# Side-chain chemistry at a nanobody interface with a HEPN domain-containing protein

A largely helical surface that mixes nonpolar and acidic side chains poses a chemical problem: a binder must exclude water from the former without burying the latter unpaired. The target here, a HEPN domain-containing protein from Nitrospirota, presented such a site to a nanobody.

Target sequence: MTDEAIPKEIARALEVLGLTLPVTTEDLERAKRVQLYTWNPARYANLTNNPKKYMEAYKKAEEMTSLVEASYALLCAVLVPDDTPDNSSPL

Starting nanobody: EVQLVESGGGLVQPGRSLTLSCAASGFDISKNAMGWYRQAPGKQRELVAAIAGPITLLADSVKGRFTISRDNAKNSIYLQMNSLRPEDTALYYCAAYDTPRPRRYWGQGTQVTVSS

Predicted complex (target, then binder):
Amino acid sequence: MTDEAIPKEIARALEVLGLTLPVTTEDLERAKRVQLYTWNPARYANLTNNPKKYMEAYKKAEEMTSLVEASYALLCAVLVPDDTPDNSSPL
Amino acid sequence: EVQLVESGGGLVQPGRSLTLSCAASGFDISKNAMGWYRQAPGKQRELVAAIAGPITLLADSVKGRFTISRDNAKNSIYLQMNSLRPEDTALYYCAAYDTPRPRRYWGQGTQVTVSS
């Protein structure tokens, strides 16, 4: 039974982006954009007048932004088919 | 110009170790995914290991024997291959995925041959 044997790292990256297989390159691009907007630190600036609470939210947003970027990069590298025999510009 | 240059391949006996290196130029590896792929004659190219930010992924067939690492200062990635087996024999490619321009770059490959 191997139809559910997705590597843990892939499964986690999909979860971070809110995606399920199968995915297209367009799905990955859209999901990245949505998640970066969700975790944009500026969107949390007005959540509290408490500086400690604000810094905690900002730190979380930075952590999630970095995780979204890494998750997107991993999934692109692993799930997008090899469609290019060479660079589109041979320079 | 993006270039990926692999090195470190060779002929080794089963049970021995090799370290593959991939030096990138024209491309900042710190923000992008990179990986090692391999292709044996007559077989499909398969992913061996990938690294993106803090995330690393290893194919099941090499877990516990191989590790992937990155040195951002040298703009390089490495594949440490321990306990090599004859089935690890393949041409090993370094690959980079450029997310601003969604395409994959490949090195020329370095041959690893594991034979008694």
């Amino acid at each position: 039974m191997t139809d559910e044997a997705i590597p843990k790292e892939i499964a986690r990256a999909l979860e971070v982006l809110g995606l399920t297989l199968p995915v297209t390159t367009e799905d990955l691009e859209r999901a990245k954009r949505v998640q970066l907007y969700t975790w944009n630190p500026a969107r949390y600036a007005n959540l509290t007048n408490n500086p400690k609470k604000y810094m905690e939210a900002y730190k979380k947003a930075e952590e999630m932004t970095s995780l979204v970027e890494a998750s997107y990069a991993l999934l692109c590298a692993v799930l997008v088919p090899d469609d290019t025999p060479d660079n589109s510009s041979p320079l | 110009e993006v270039q990926l240059v692999e090195s470190g391949g060779g002929l080794v006996q089963p049970g021995r170790s090799l370290t593959l290196s991939c030096a990138a130029s024209g491309f900042d590896i710190s923000k992008n995914a990179m990986g090692w792929y391999r292709q044996a004659p007559g077989k499909q190219r398969e992913l061996v290991a990938a690294i993106a930010g803090p995330i690393t992924l290893l194919a099941d067939s090499v877990k516990g024997r191989f590790t992937i690492s990155r040195d951002n200062a040298k703009n390089s990635i490495y594949l440490q291959m321990n306990s090599l087996r004859p089935e690890d024999t393949a041409l090993y490619y370094c690959a980079a995925y450029d997310t601003p321009r969604p395409r994959r770059y490949w090195g020329q490959g370095t041959q690893v041959t594991v034979s008694s």

All structures and binding effects described here were predicted by a model, and none is an experimental finding. Numbering runs sequentially along each chain, without an antibody scheme. Each variant was built on and compared with the baseline, the best design up to that point.

## A50S and R103S

Together, A50S in CDR2 and R103S in CDR3 were predicted to be harmful. Ala50 had grazed target Leu74 and Val78, while Arg103 had no stable partner. The variant could not be placed reliably; a hydroxyl may have suited those nonpolar neighbors poorly.

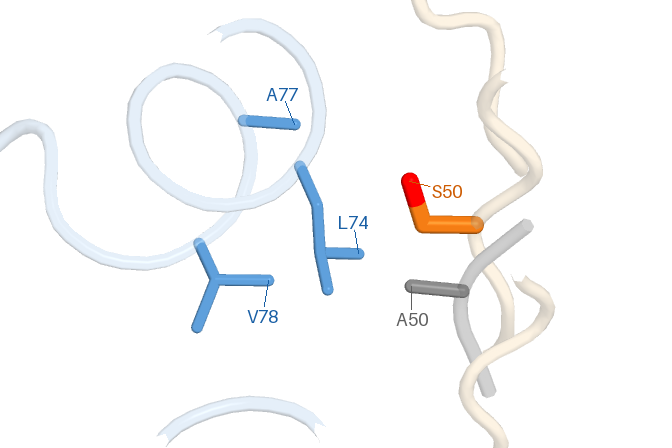
A50S beside target Leu74, Ala77 and Val78, with the old side chain gray, the new one orange and target residues blue. Here and below, any dashes link polar atoms that lie close in one sampled model; the description keeps to bonds found in a majority of the models.

## L57N and Y105A

Combining L57N with Y105A gave a large predicted loss. Leu57 in CDR2 had rested against target Pro7, Glu9 and Ile10. No dependable binding geometry emerged, possibly because asparagine sacrificed nonpolar packing, although removing the binder's Tyr105 ring could also have contributed.

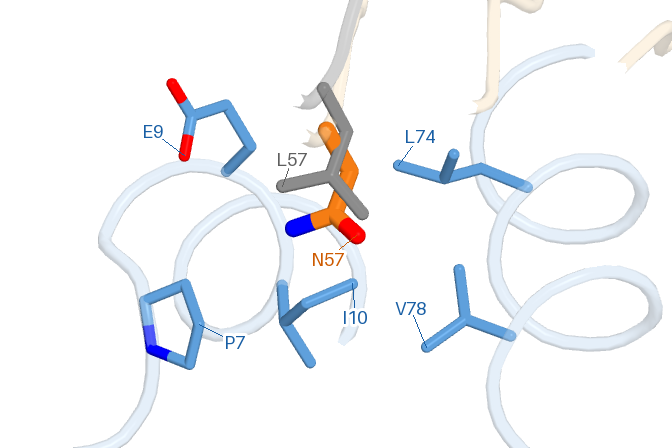
L57N near target Pro7, Glu9 and Ile10.

## P54F

The CDR2 swap P54F was predicted to boost binding and entered the baseline. Proline had only brushed target Ala70, whereas phenylalanine lay against target Ser66 and Leu67. Covering more of the helix apparently outweighed the lost contact between binder Ile55 and target Glu9.

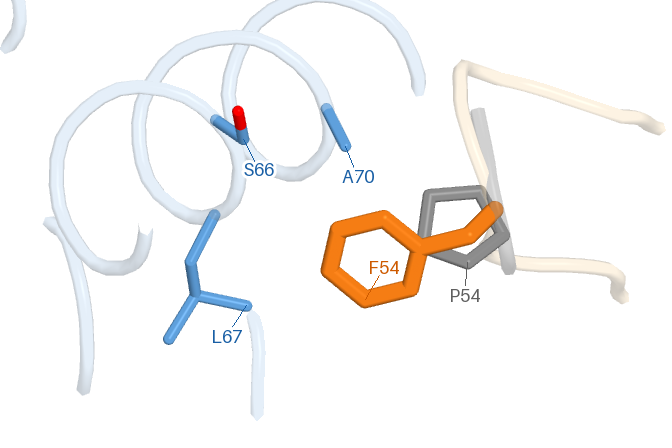
P54F with target Ser66, Leu67 and Ala70.

## G53D and R104Y

G53D with R104Y was predicted to diminish binding sharply. Gly53 had skimmed target Ala70, while Arg104 in CDR3 had hydrogen-bonded to the backbone of target Ala77 and Val80 and formed a salt bridge with target Asp82. The new arrangement was uncertain, but tyrosine could not have supplied that positive charge.

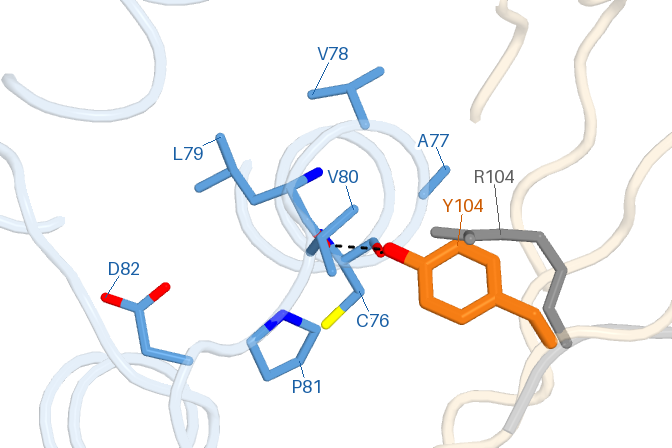
R104Y beside the target stretch from Cys76 to Asp82.

## T56R and R104Y

The variant carrying T56R and R104Y was inferior by the score. Position 56 stayed marginally in contact with target Glu9. Tyr104 kept the backbone bond to target Ala77 and leaned on that residue and Asp82, but the salt bridge and the bond to target Val80 disappeared. Aromatic packing seemed a poor replacement for them.

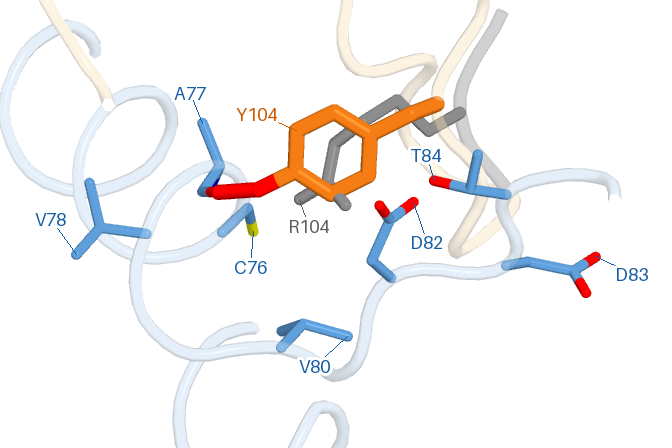
R104Y with target Ala77, Val80 and Asp82.

## T56I and R101Y

T56I and R101Y were predicted to be harmless but no real help, so the baseline stood. Either side chain at position 56 merely grazed target Glu9, and position 101 in CDR3 never engaged the target steadily, which probably explained the tolerance.

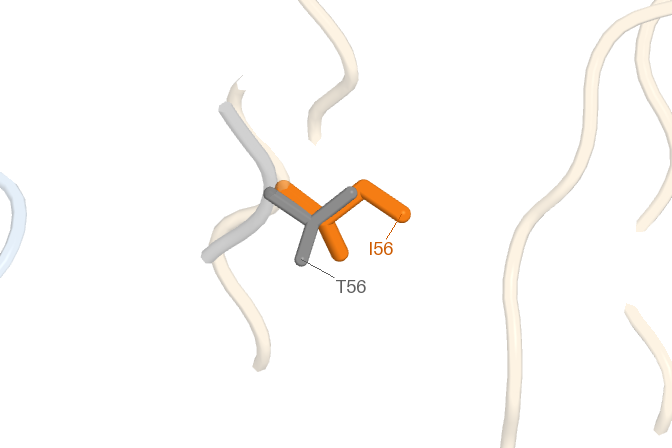
T56I, with no target residue near enough to be drawn.

## A52L and Y97F

A large predicted loss followed A52L and Y97F. Ala52 had sat against target Ala73 and Leu74, and Tyr97 against target Cys76, Ala77 and Val80. The variant found no convincing orientation. Leucine may have crowded a close fit, though the missing tyrosine hydroxyl remained an alternative cause.

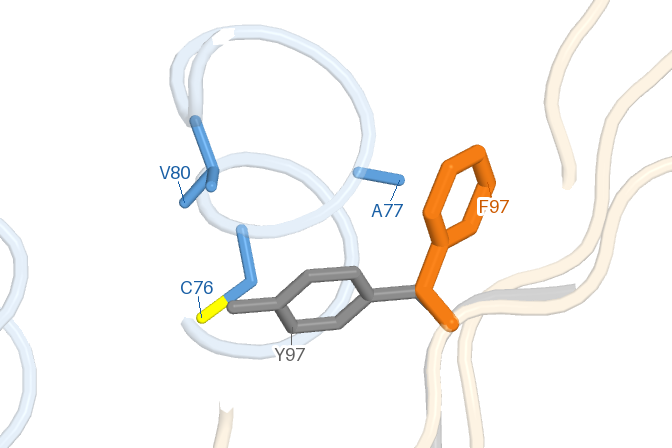
Y97F, overlaid on the earlier design's pose, with target Cys76, Ala77 and Val80.

## A33G and I55L

A33G in CDR1 and I55L in CDR2 were predicted to be helpful, and both were kept. Gly33 loosened the contact with target Ala73, while Leu55 retained target Ala70 and added Ser71 and Leu74. Binder Phe54 also gained target Ala70, and Arg104 bonded to the backbone of target Cys76, suggesting that the pair seated the nanobody more closely.

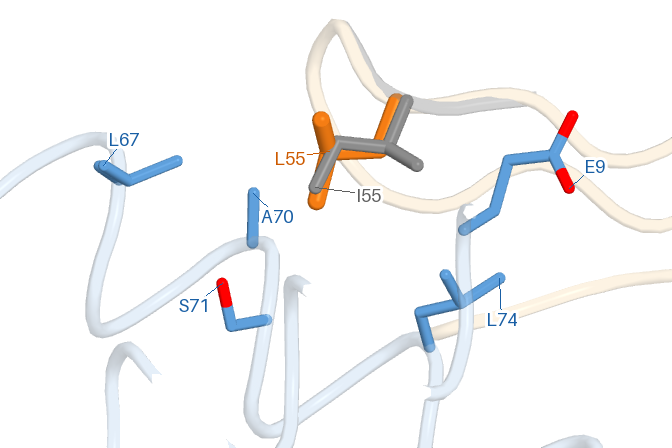
I55L near target Ala70, Ser71 and Leu74.

## L57H and R103K

L57H with R103K was predicted to diminish binding. His57 hydrogen-bonded to target Glu9 and reached target Val78 but left Ile10. Lys103 gave up a faint contact with target Thr84, and binder Phe54 lost target Ser66. The new hydrogen bond apparently did not repay these losses.

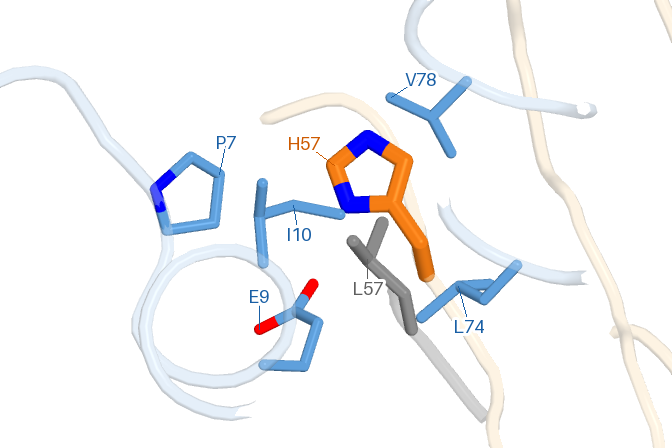
L57H among target Pro7, Glu9, Ile10 and Val78.

## G53S and P102S

G53S and P102S brought a predicted gain and joined the baseline. Ser53 settled against target Ala70, which glycine had scarcely reached. In CDR3, position 102 traded a light touch on target Asp83 for similarly light ones on target Thr25 and Glu29. Either fuller packing or altered loop flexibility could have been responsible.

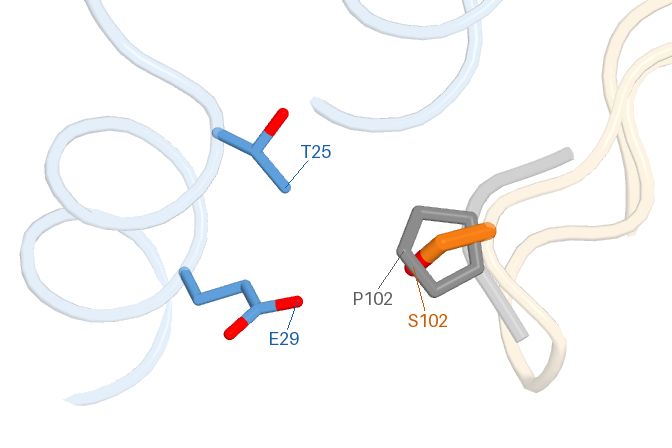
P102S with target Thr25 and Glu29.

## L57F and T99V

Pairing L57F with T99V produced a predicted loss. Leu57 had covered target Pro7, Glu9, Ile10 and Val78, of which phenylalanine kept only Pro7 and Ile10. Val99, like threonine, rested on target Tyr72. The cost may have come from reduced coverage or from removing threonine's hydroxyl.

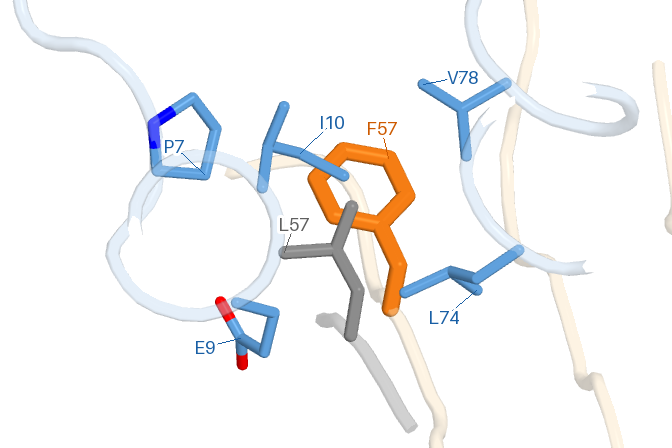
L57F beside target Pro7, Glu9, Ile10 and Val78.

## A50W and L57F

With A50W and L57F, the design was far inferior by the score. Ala50 had lain at the edge of target Leu74 and Val78, the latter also a partner of binder Leu57. No trustworthy complex was obtained, perhaps because the bulky rings overfilled this region.

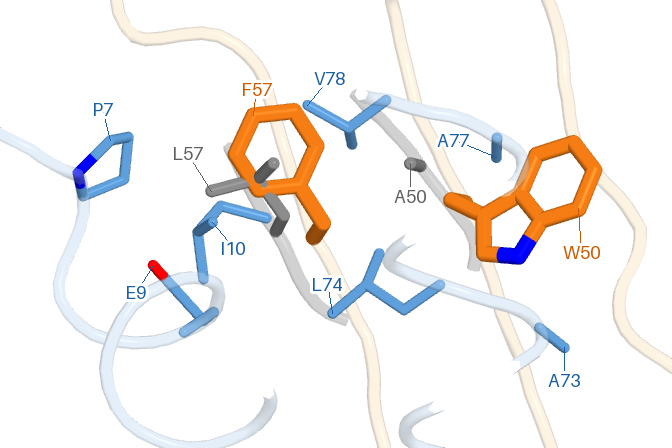
L57F and A50W near target Ile10, Leu74 and Val78.

## L57F and D98I

L57F with D98I was predicted to be roughly neutral and was not adopted. Phe57 held target Pro7, Glu9 and Ile10 but not Val78, and position 98 in CDR3 had no consistent partner before or after. Phenylalanine thus appeared tolerable, unless D98I masked its cost.

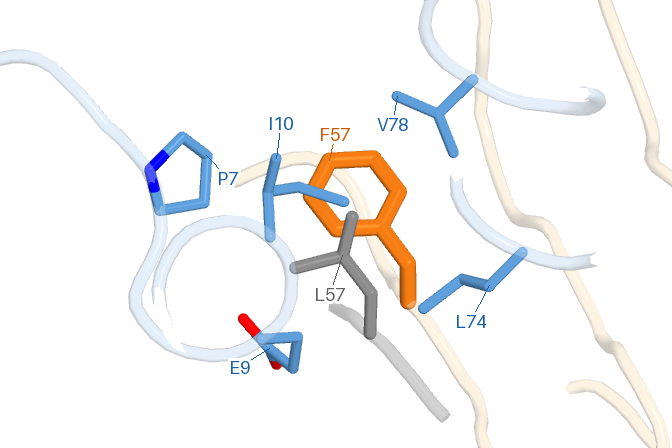
L57F with target Pro7, Glu9 and Ile10.

## T99F

On its own, T99F was predicted to be harmful. The ring kept threonine's contact with target Tyr72 and added target Ala73 and Cys76, but binder Leu57 lost target Val78. Extra bulk in CDR3 may have disturbed the fit elsewhere.

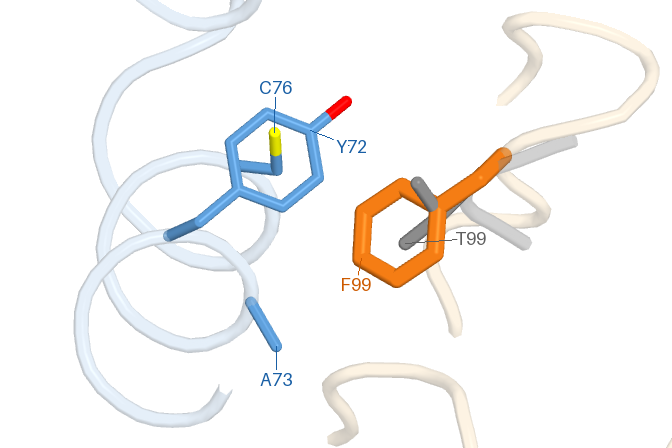
T99F beside target Tyr72, Ala73 and Cys76.

## G33A and F54P

The reversions G33A and F54P caused a large predicted loss. Ala33 regained its packing on target Ala73, but Pro54 relinquished target Ser66 and Leu67 and hardly reached Ala70, against which binder Ser53 also stopped packing. This agreed with the earlier predicted benefit of P54F alone.

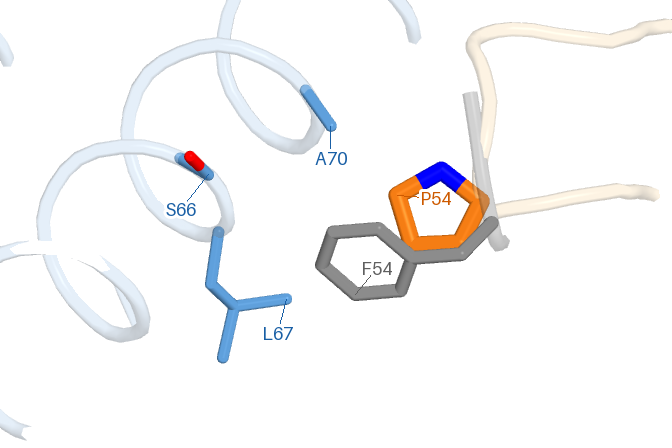
F54P with target Ser66, Leu67 and Ala70.

## G33I and L57I

G33I and L57I were predicted to be very harmful. Gly33 had lain close to target Ala73 and Ala77, and Leu57 had spanned target Pro7, Glu9, Ile10 and Val78. The variant's placement was unresolved; branching next to the backbone may have been hard to accommodate at either position.

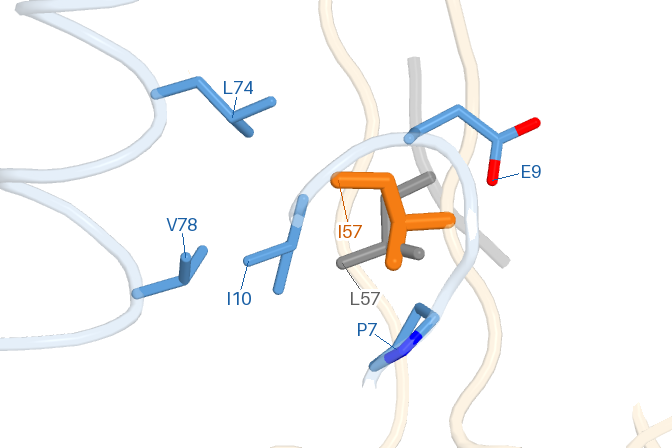
L57I near target Pro7, Glu9, Ile10 and Val78.

## Y97W and T99V

The Y97W and T99V variant was inferior by the score. Trp97 preserved tyrosine's contacts with target Cys76, Ala77 and Val80 and added target Thr25, while Val99 stayed on target Tyr72. The contacts did not explain the decline.

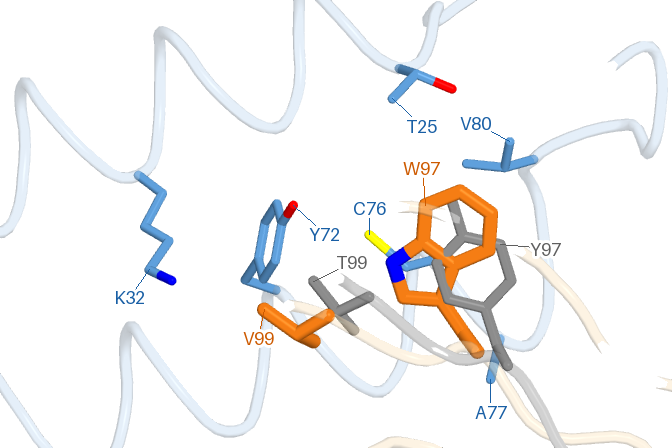
Y97W and T99V with target Thr25, Tyr72, Cys76 and Val80.

## The design combining A33G, G53S, P54F, I55L and P102S

The best design carried these five swaps and was far superior to the start by the score, although its interface was predicted with only moderate confidence.

Final nanobody: EVQLVESGGGLVQPGRSLTLSCAASGFDISKNGMGWYRQAPGKQRELVAAIASFLTLLADSVKGRFTISRDNAKNSIYLQMNSLRPEDTALYYCAAYDTPRSRRYWGQGTQVTVSS

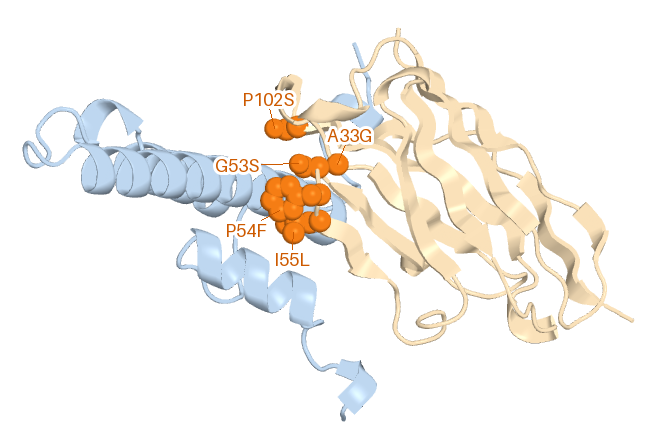
The final complex, with the target pale blue, the binder pale orange and side chains that differ from the start as orange spheres.

The predictions favored a largely nonpolar CDR2: an aromatic ring at 54 over target Ser66, Leu67 and Ala70, leucine at 55 against target Ala70, Ser71 and Leu74, and leucine at 57 linking the target's N-terminal segment to its Val78. In CDR3 they favored Tyr97 over target Cys76, Ala77 and Val80, a compact Thr99 on target Tyr72, and Arg104 donating hydrogen bonds to the target backbone where the helix ended. Framework residues, never varied, completed the modelled interface: Tyr37, Leu47, Lys63 and Trp106 met target Ala77, Val78, Glu9 and Asp82, respectively.

Small side chains were preferred at binder positions 33, 50, 52 and 53, although that evidence came from paired swaps. The predictions argued against bulk there, a ring at 99, polar replacements for Leu57 and tyrosine in place of Arg104.